# Substitutions in a nanobody designed against a MafI family immunity protein

A phenylalanine is the only aromatic residue in an otherwise largely acidic, mostly helical site on the target, a MafI family immunity protein. The binder is a 125-residue nanobody (VHH). All structures and binding effects here are computed, and no binder was made or assayed.

Target sequence: MYISEVKAELLRLLADSPIASPDVIELVREFVHVGEEGLAFDTLCSSIHEDDLPISRSFYERLVAIAPEVGMEESLDGLEELVREH

Starting nanobody: EVQLLESGGGLVQPGGSLRLSCAASGRTSSIREMGWFRQAPGKGREFVATIYLNIDRTYYGDSVKGRFTISRDNSKNTAYLQMNSLRAEDTAVYYCAADRYPLPPGKTLDDSTYWGQGTQVTVSS

Numbering is sequential along each chain and follows no antibody scheme. In the starting model, the binder's CDR3 lies across target V24, L27, F31, L39 and T43, while its arginines pair with surrounding carboxylates. Each step alters the parent sequence, meaning the best design so far, and is compared with it.

## Y101R and L103D

In CDR3, Y101 rests on target V24, T43 and S46, and L103 on target L27. Introducing Y101R and L103D sharply lowers the predicted affinity, and the parent is kept. The variant cannot be placed reliably. Putting charges against partly nonpolar surface is a likely cost, though the two effects are not separated.

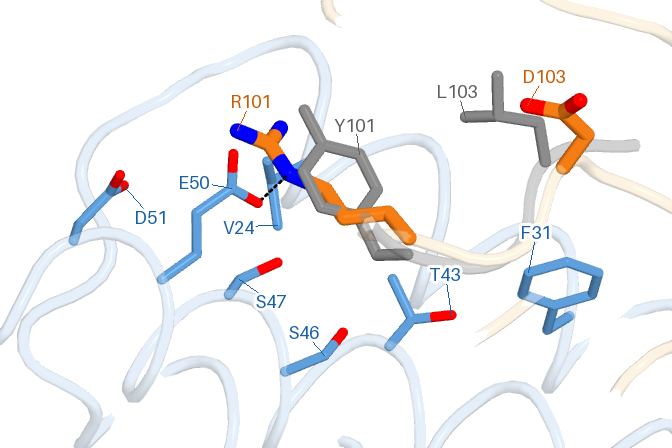
Y101R and L103D near target V24, F31, T43 and S46, with old side chains gray, new ones orange and target residues blue. The close-ups each come from a single predicted structure, whose polar contacts are dashed; the text counts only contacts that most of the models share.

## R27Q and R57L

Binder R27 (CDR1) and R57 (CDR2) form salt bridges with target E50 and E36, respectively. With R27Q and R57L, predicted binding is down, and neither is retained. The model settles on no clear pose. Both replacements are uncharged, which suggests that at least one of these ion pairs matters.

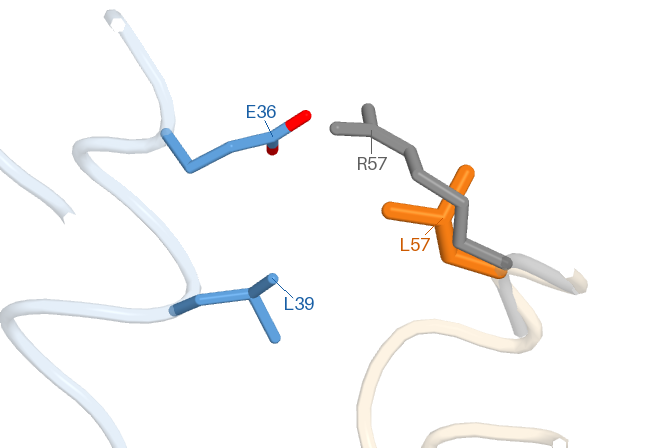
R57L with target E36 and L39.

## L103E

This step changes only L103, the CDR3 leucine against target L27. Relative to the parent sequence, L103E weakens the modelled interaction and is discarded. Its binding geometry is uncertain. A carboxylate is probably a poor partner for a leucine, particularly on an already acidic surface.

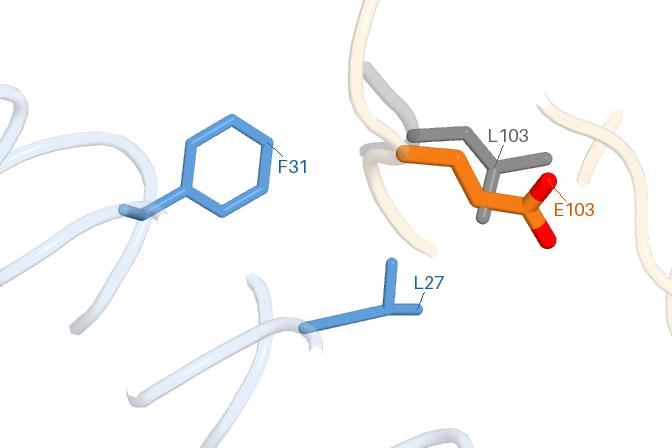
L103E with target L27 and F31.

## Y52G

The ring of CDR2 residue Y52 lies against target L39. In the Y52G variant, binding is expected to be weaker than in the parent, which stands. No dependable pose emerges. Glycine removes the side chain covering L39 and may also loosen the loop.

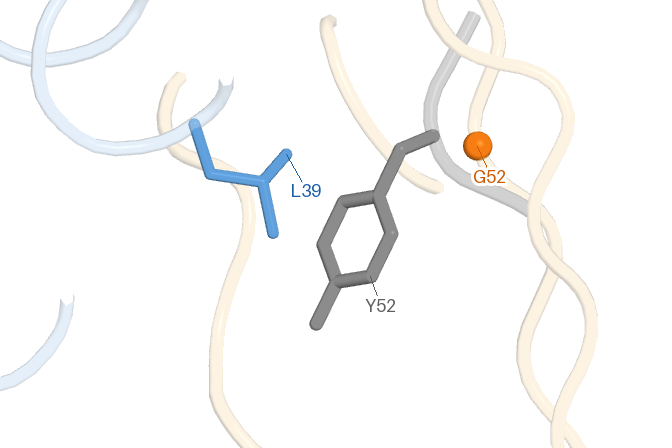
Y52G with target L39.

## N54E

N54, in CDR2, touches target D42 and hydrogen-bonds to it. Introducing N54E leaves the predicted affinity about the same, and the parent is unchanged. The glutamate contacts target D42 and M72 but lies close to the like charge of E74, while binder P104 gains contact with target E30. Added packing may offset the repulsion and the lost hydrogen bond, or that bond may contribute little.

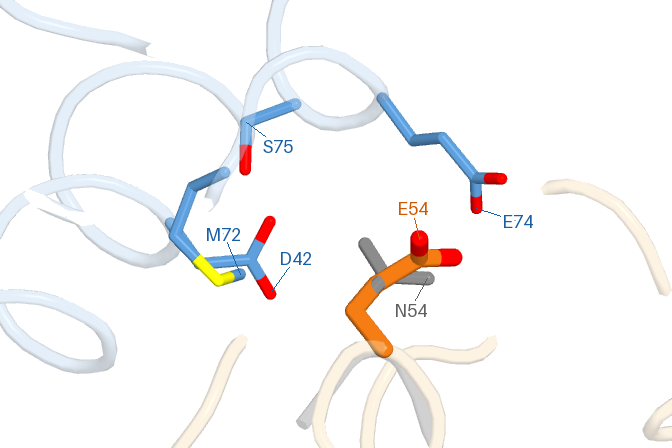
N54E with target D42, M72, E74 and S75.

## Y59R and Y101W

Y59 (CDR2) hydrogen-bonds to target E36, and Y101 (CDR3) lies on target V24, T43 and S46. For Y59R with Y101W, the prediction is a steep fall in binding, so both are dropped. The complex is too uncertain to yield contacts. Tryptophan may be too bulky, or a second arginine may sit poorly near binder R57; the pairing leaves this open.

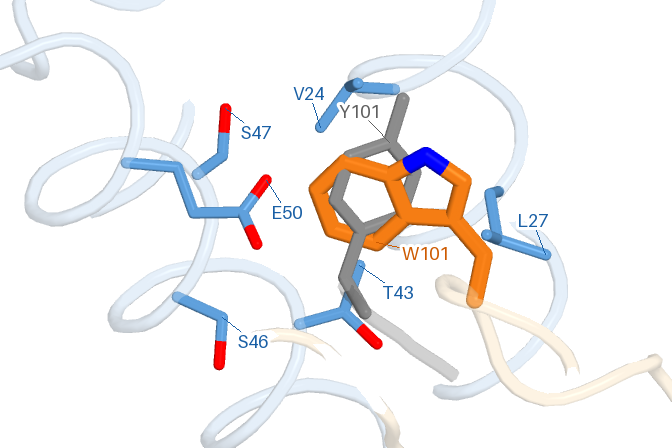
Y101W with target V24, L27, T43, S46, S47 and E50.

## K107R and D110G

Within CDR3, K107 only grazes target L27, and D110 has no lasting target contact. Relative to the parent sequence, K107R and D110G make the predicted interaction stronger, and both are carried forward. R107 forms a salt bridge with target E30, while G110 makes no persistent contact. The new ion pair is a plausible cause, but removing a negative charge from the binder could also help against an acidic target.

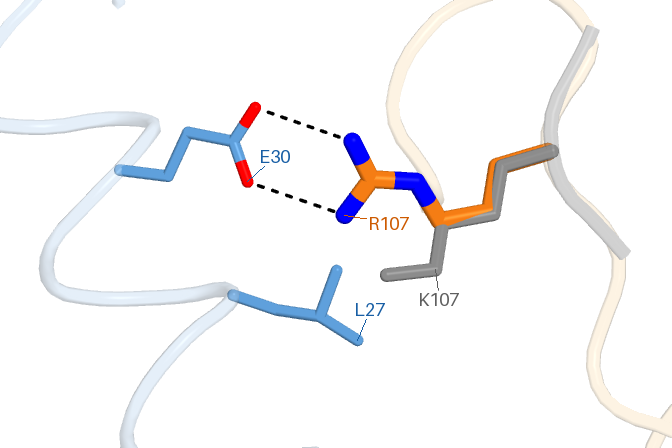
K107R with target L27 and E30.

## E33Q and N54G

Binder E33 (CDR1) makes no sustained contact with the target, and N54 (CDR2) hydrogen-bonds to target D42. In the variant with E33Q and N54G, computed binding is stronger, and this becomes the parent sequence. Q33 still has no steady partner, G54 merely brushes target M72 and E74, and framework K76 loses its salt bridge to target E74. These contacts do not explain the gain. Less negative charge or a more accommodating CDR2 backbone might.

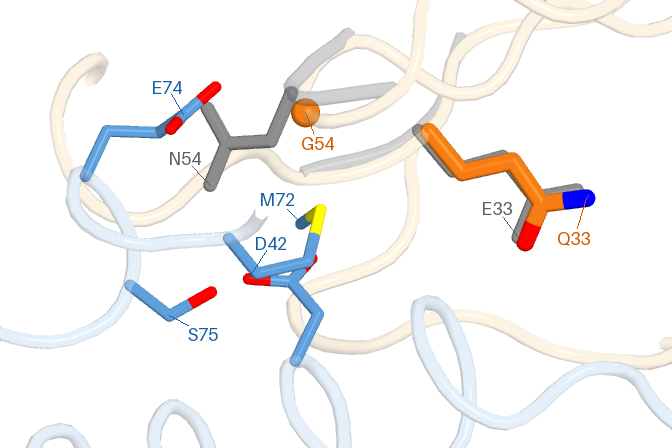
N54G and E33Q with target D42, M72, E74 and S75.

## Y52L and I55G

In the current parent, CDR2 residues Y52 and I55 both lean on target L39. Introducing Y52L and I55G greatly lowers the expected affinity, and the pair is set aside. No trustworthy arrangement is found. Shrinking both side chains probably leaves L39 poorly covered, and a glycine next to G54 may make the loop too flexible.

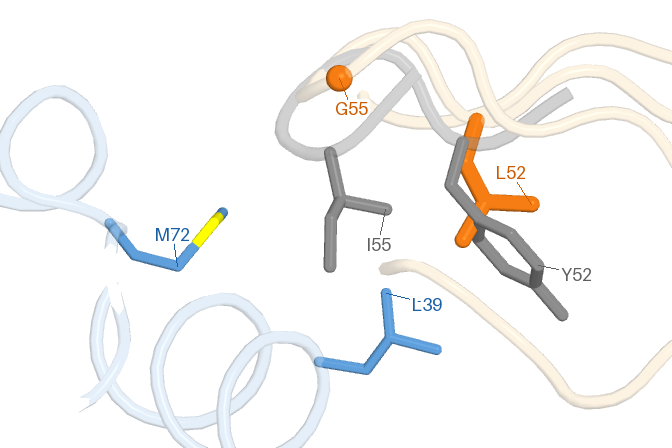
I55G and Y52L with target L39 and M72.

## P102M

CDR3 residue P102 sits against target F31, L39, D42 and T43. With P102M, predicted binding is far down, and proline stays. Methionine keeps contact with target L39 and D42 and makes a backbone hydrogen bond to T43, but loses F31. Binder Y101 moves from target L27 and T43 toward S46 and S47. A flexible chain seems a poor replacement for a ring that reaches F31.

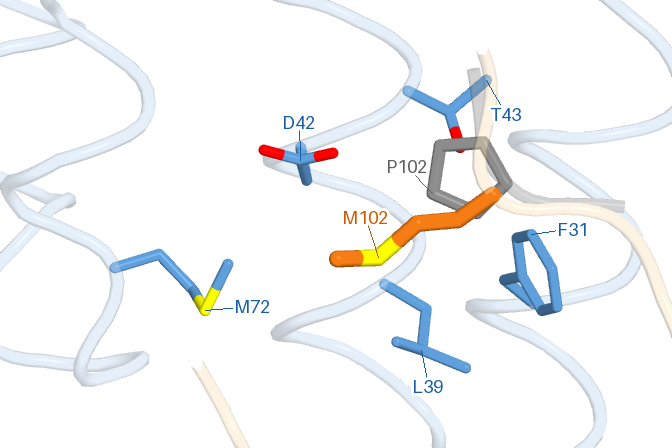
P102M with target F31, L39, D42, T43 and M72.

## G54L and Y101N

G54 (CDR2) lies at the fringe of target M72 and E74, and Y101 (CDR3) now covers target V24, L27 and T43. Relative to the parent sequence, G54L and Y101N weaken the computed interaction, and neither is kept. L54 presses against M72 and E74, and N101 hydrogen-bonds to target S46 and the backbone of S47. Binder R27 loses its salt bridge to target E50, and P102 leaves target L39. The new contacts apparently do not repay these losses and that of the tyrosine ring.

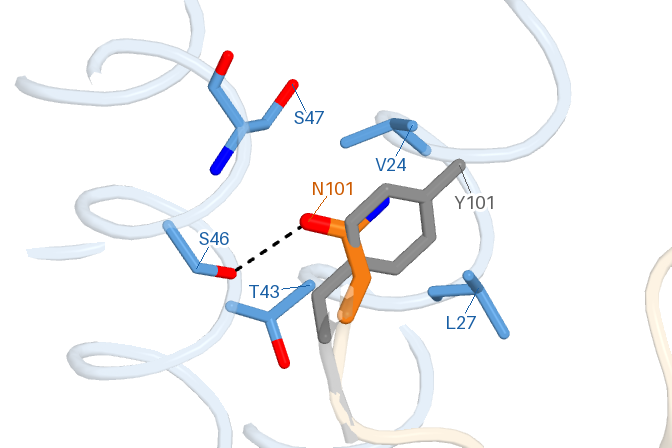
Y101N with target V24, L27, T43, S46 and S47.

## Y52E and L103G

Binder Y52 and L103 each meet a target leucine, L39 and L27 respectively. In the variant with Y52E and L103G, binding is predicted to be much weaker, and the parent remains. Its position on the target is unresolved. Nonpolar packing is presumably lost at both leucines, in keeping with the single substitutions at these positions.

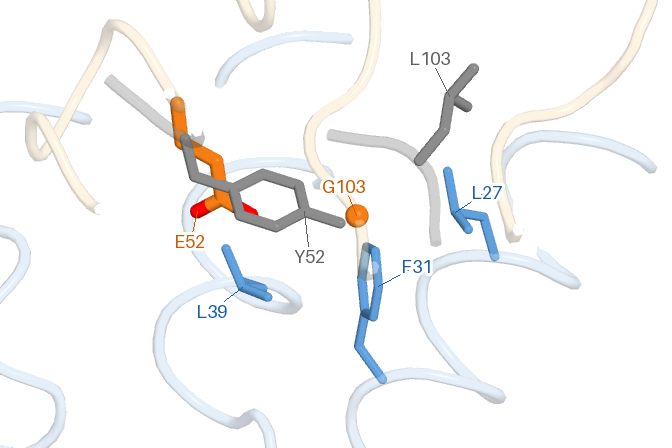
Y52E and L103G with target L27, F31 and L39.

## Y52L and G54S

In CDR2, Y52 contacts target L39, while G54 skims target M72 and E74. Introducing Y52L and G54S markedly lowers the modelled affinity, and both are rejected. L52 still reaches L39, and S54 hydrogen-bonds to target D42. Binder R27 gains a hydrogen bond to the backbone of target E50, and Y101 gains contact with target S47. However, Y59 loses its hydrogen bond to target E36, and R100 its packing and salt bridge with E50. Touching L39 is apparently not sufficient, although the serine may share the cost.

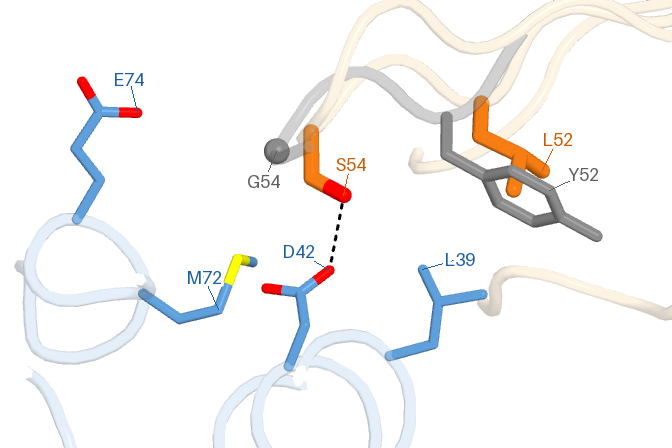
G54S and Y52L with target L39, D42, M72 and E74.

## P102F

This step returns to CDR3 residue P102, which contacts target F31, L39, D42 and T43. With P102F, predicted binding is up, and the variant becomes the parent sequence. The phenyl ring lies against F31, L39 and D42. Binder R32 gains a hydrogen bond to target S46, and Y101 settles on S46 and S47. In exchange, binder I55 leaves target L39, Y59 loses its hydrogen bond to E36, and R100 its salt bridge to E50. Unlike methionine, phenylalanine preserves the F31 contact, and its broad, rigid face probably suits this patch.

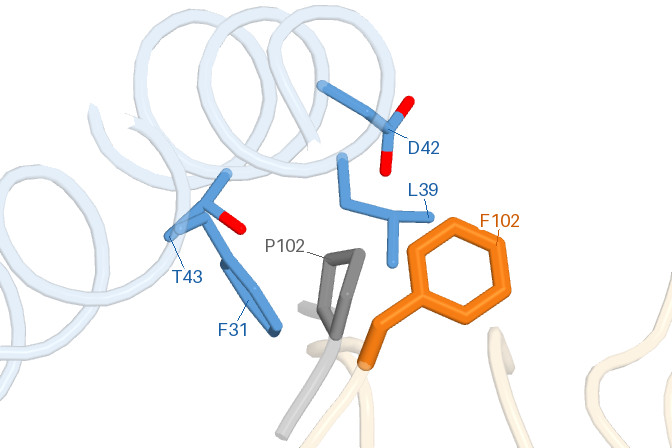
P102F with target F31, L39, D42 and T43.

## Y101S and L103F

On either side of binder F102, Y101 rests on target V24, S46 and S47, and L103 on target L27. Relative to the parent sequence, Y101S and L103F make the predicted interaction far weaker, and the parent is retained. No credible pose is obtained. Serine gives up most of the tyrosine's surface, and phenylalanine may not fit the leucine's space; either could be responsible.

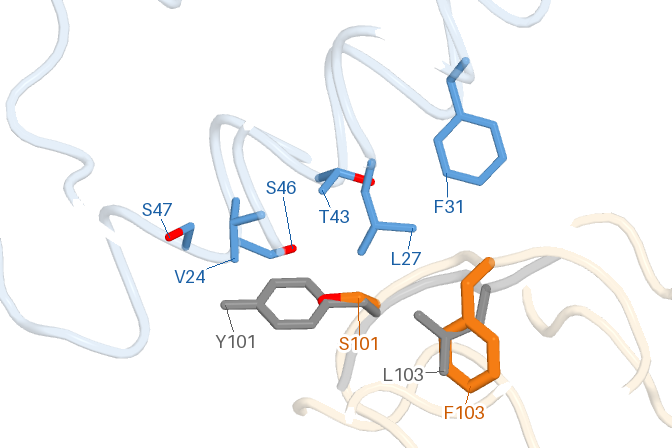
Y101S and L103F near target V24, L27, F31, S46 and S47, with the variant laid onto the parent's pose.

## Y101N and F102W

In CDR3, Y101 covers target V24, S46 and S47, and F102 covers target F31, L39 and D42. In the variant with Y101N and F102W, expected binding is much weaker, and neither is adopted. The binder shifts: W102 moves to target D23 and L27, N101 has no stable partner, and Y52 meets target F31. Binder R27, R32 and L109 lose their respective salt bridge to target E50, hydrogen bond to S46 and contact with D23. Tryptophan may be too large for the original patch, but Y101N could also drive the shift.

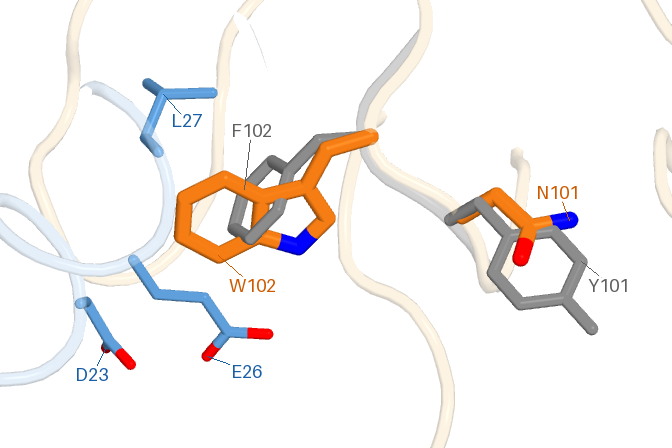
F102W and Y101N with target D23, E26 and L27, with the old binder laid onto the new pose.

## R32N

R32, in CDR1, lies against target D42, forms a salt bridge with it and hydrogen-bonds to target S46. Introducing R32N severely lowers the predicted affinity, so arginine stays. The variant has no well-defined pose. Asparagine is shorter and neutral, so it cannot form the ion pair and probably cannot span D42 and S46.

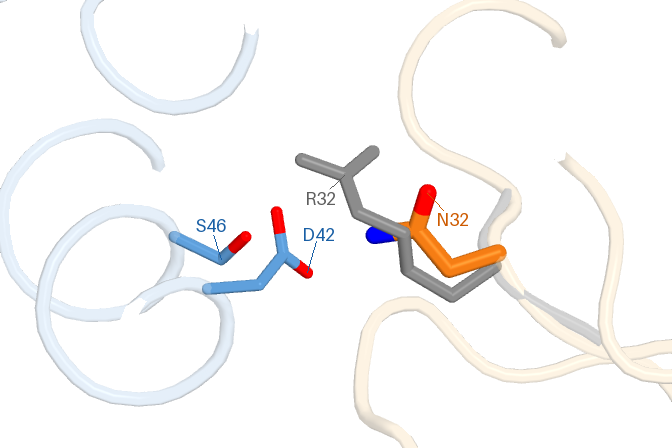
R32N with target D42 and S46, with the variant laid onto the parent's pose.

## F102S and G110D

In CDR3, F102 contacts target F31, L39 and D42, whereas G110 has no regular partner. With F102S and G110D, computed binding falls steeply, and both are discarded. S102 hydrogen-bonds to target D42 and makes a backbone hydrogen bond to T43, while D110 makes no lasting contact. Binder I55 regains target L39 and M72, and Y59 regains E36, but R32 loses its bond to target S46. Losing the ring against F31 is the likelier cause, although the restored negative charge may contribute.

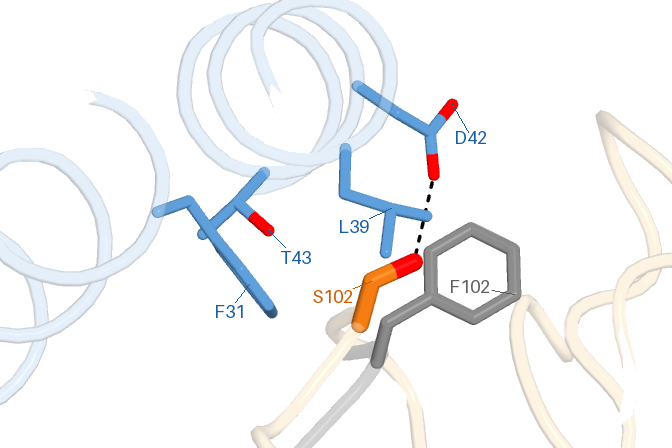
F102S with target F31, L39, D42 and T43.

## What the target asks of a binder

The best design carries E33Q, N54G, P102F, K107R and D110G. Its modelled interface is confident, and it is predicted to bind far better than the starting nanobody.

Final nanobody: EVQLLESGGGLVQPGGSLRLSCAASGRTSSIRQMGWFRQAPGKGREFVATIYLGIDRTYYGDSVKGRFTISRDNSKNTAYLQMNSLRAEDTAVYYCAADRYFLPPGRTLGDSTYWGQGTQVTVSS

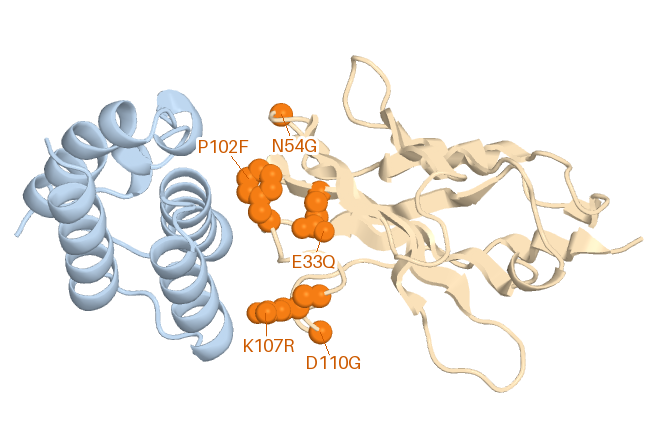
The final complex, with the target pale blue, the binder pale orange and side chains that differ from the start as orange spheres.

The predictions favor a largely nonpolar CDR3 core. Binder position 102 does best with phenylalanine against target F31, L39 and D42, and every variant that loses its F31 contact fares much worse. Beside it, leucine at 103 covers target L27, and the unvaried P104 meets L27 and F31. Tyrosine at 101 covers target V24, S46 and S47; all its replacements fare worse, though each accompanies another substitution. Tyrosine is also preferred at 52, although it is not among the main contacts of the final model.

Around this core, the predictions favor arginines facing the target's carboxylates: binder R32 with D42, R27 with E50, R57 with E36 and R107 with E30. Only R32 is examined alone. Neutral residues at binder positions 33 and 110 and glycine at 54 belong to favorable pairs, with their individual effects unknown.

The models argue against placing an acid opposite target L27, stripping the side chain from binder position 52, removing the charge at 32, or trading the rings at 101 and 102 for small polar groups, even when these form new hydrogen bonds.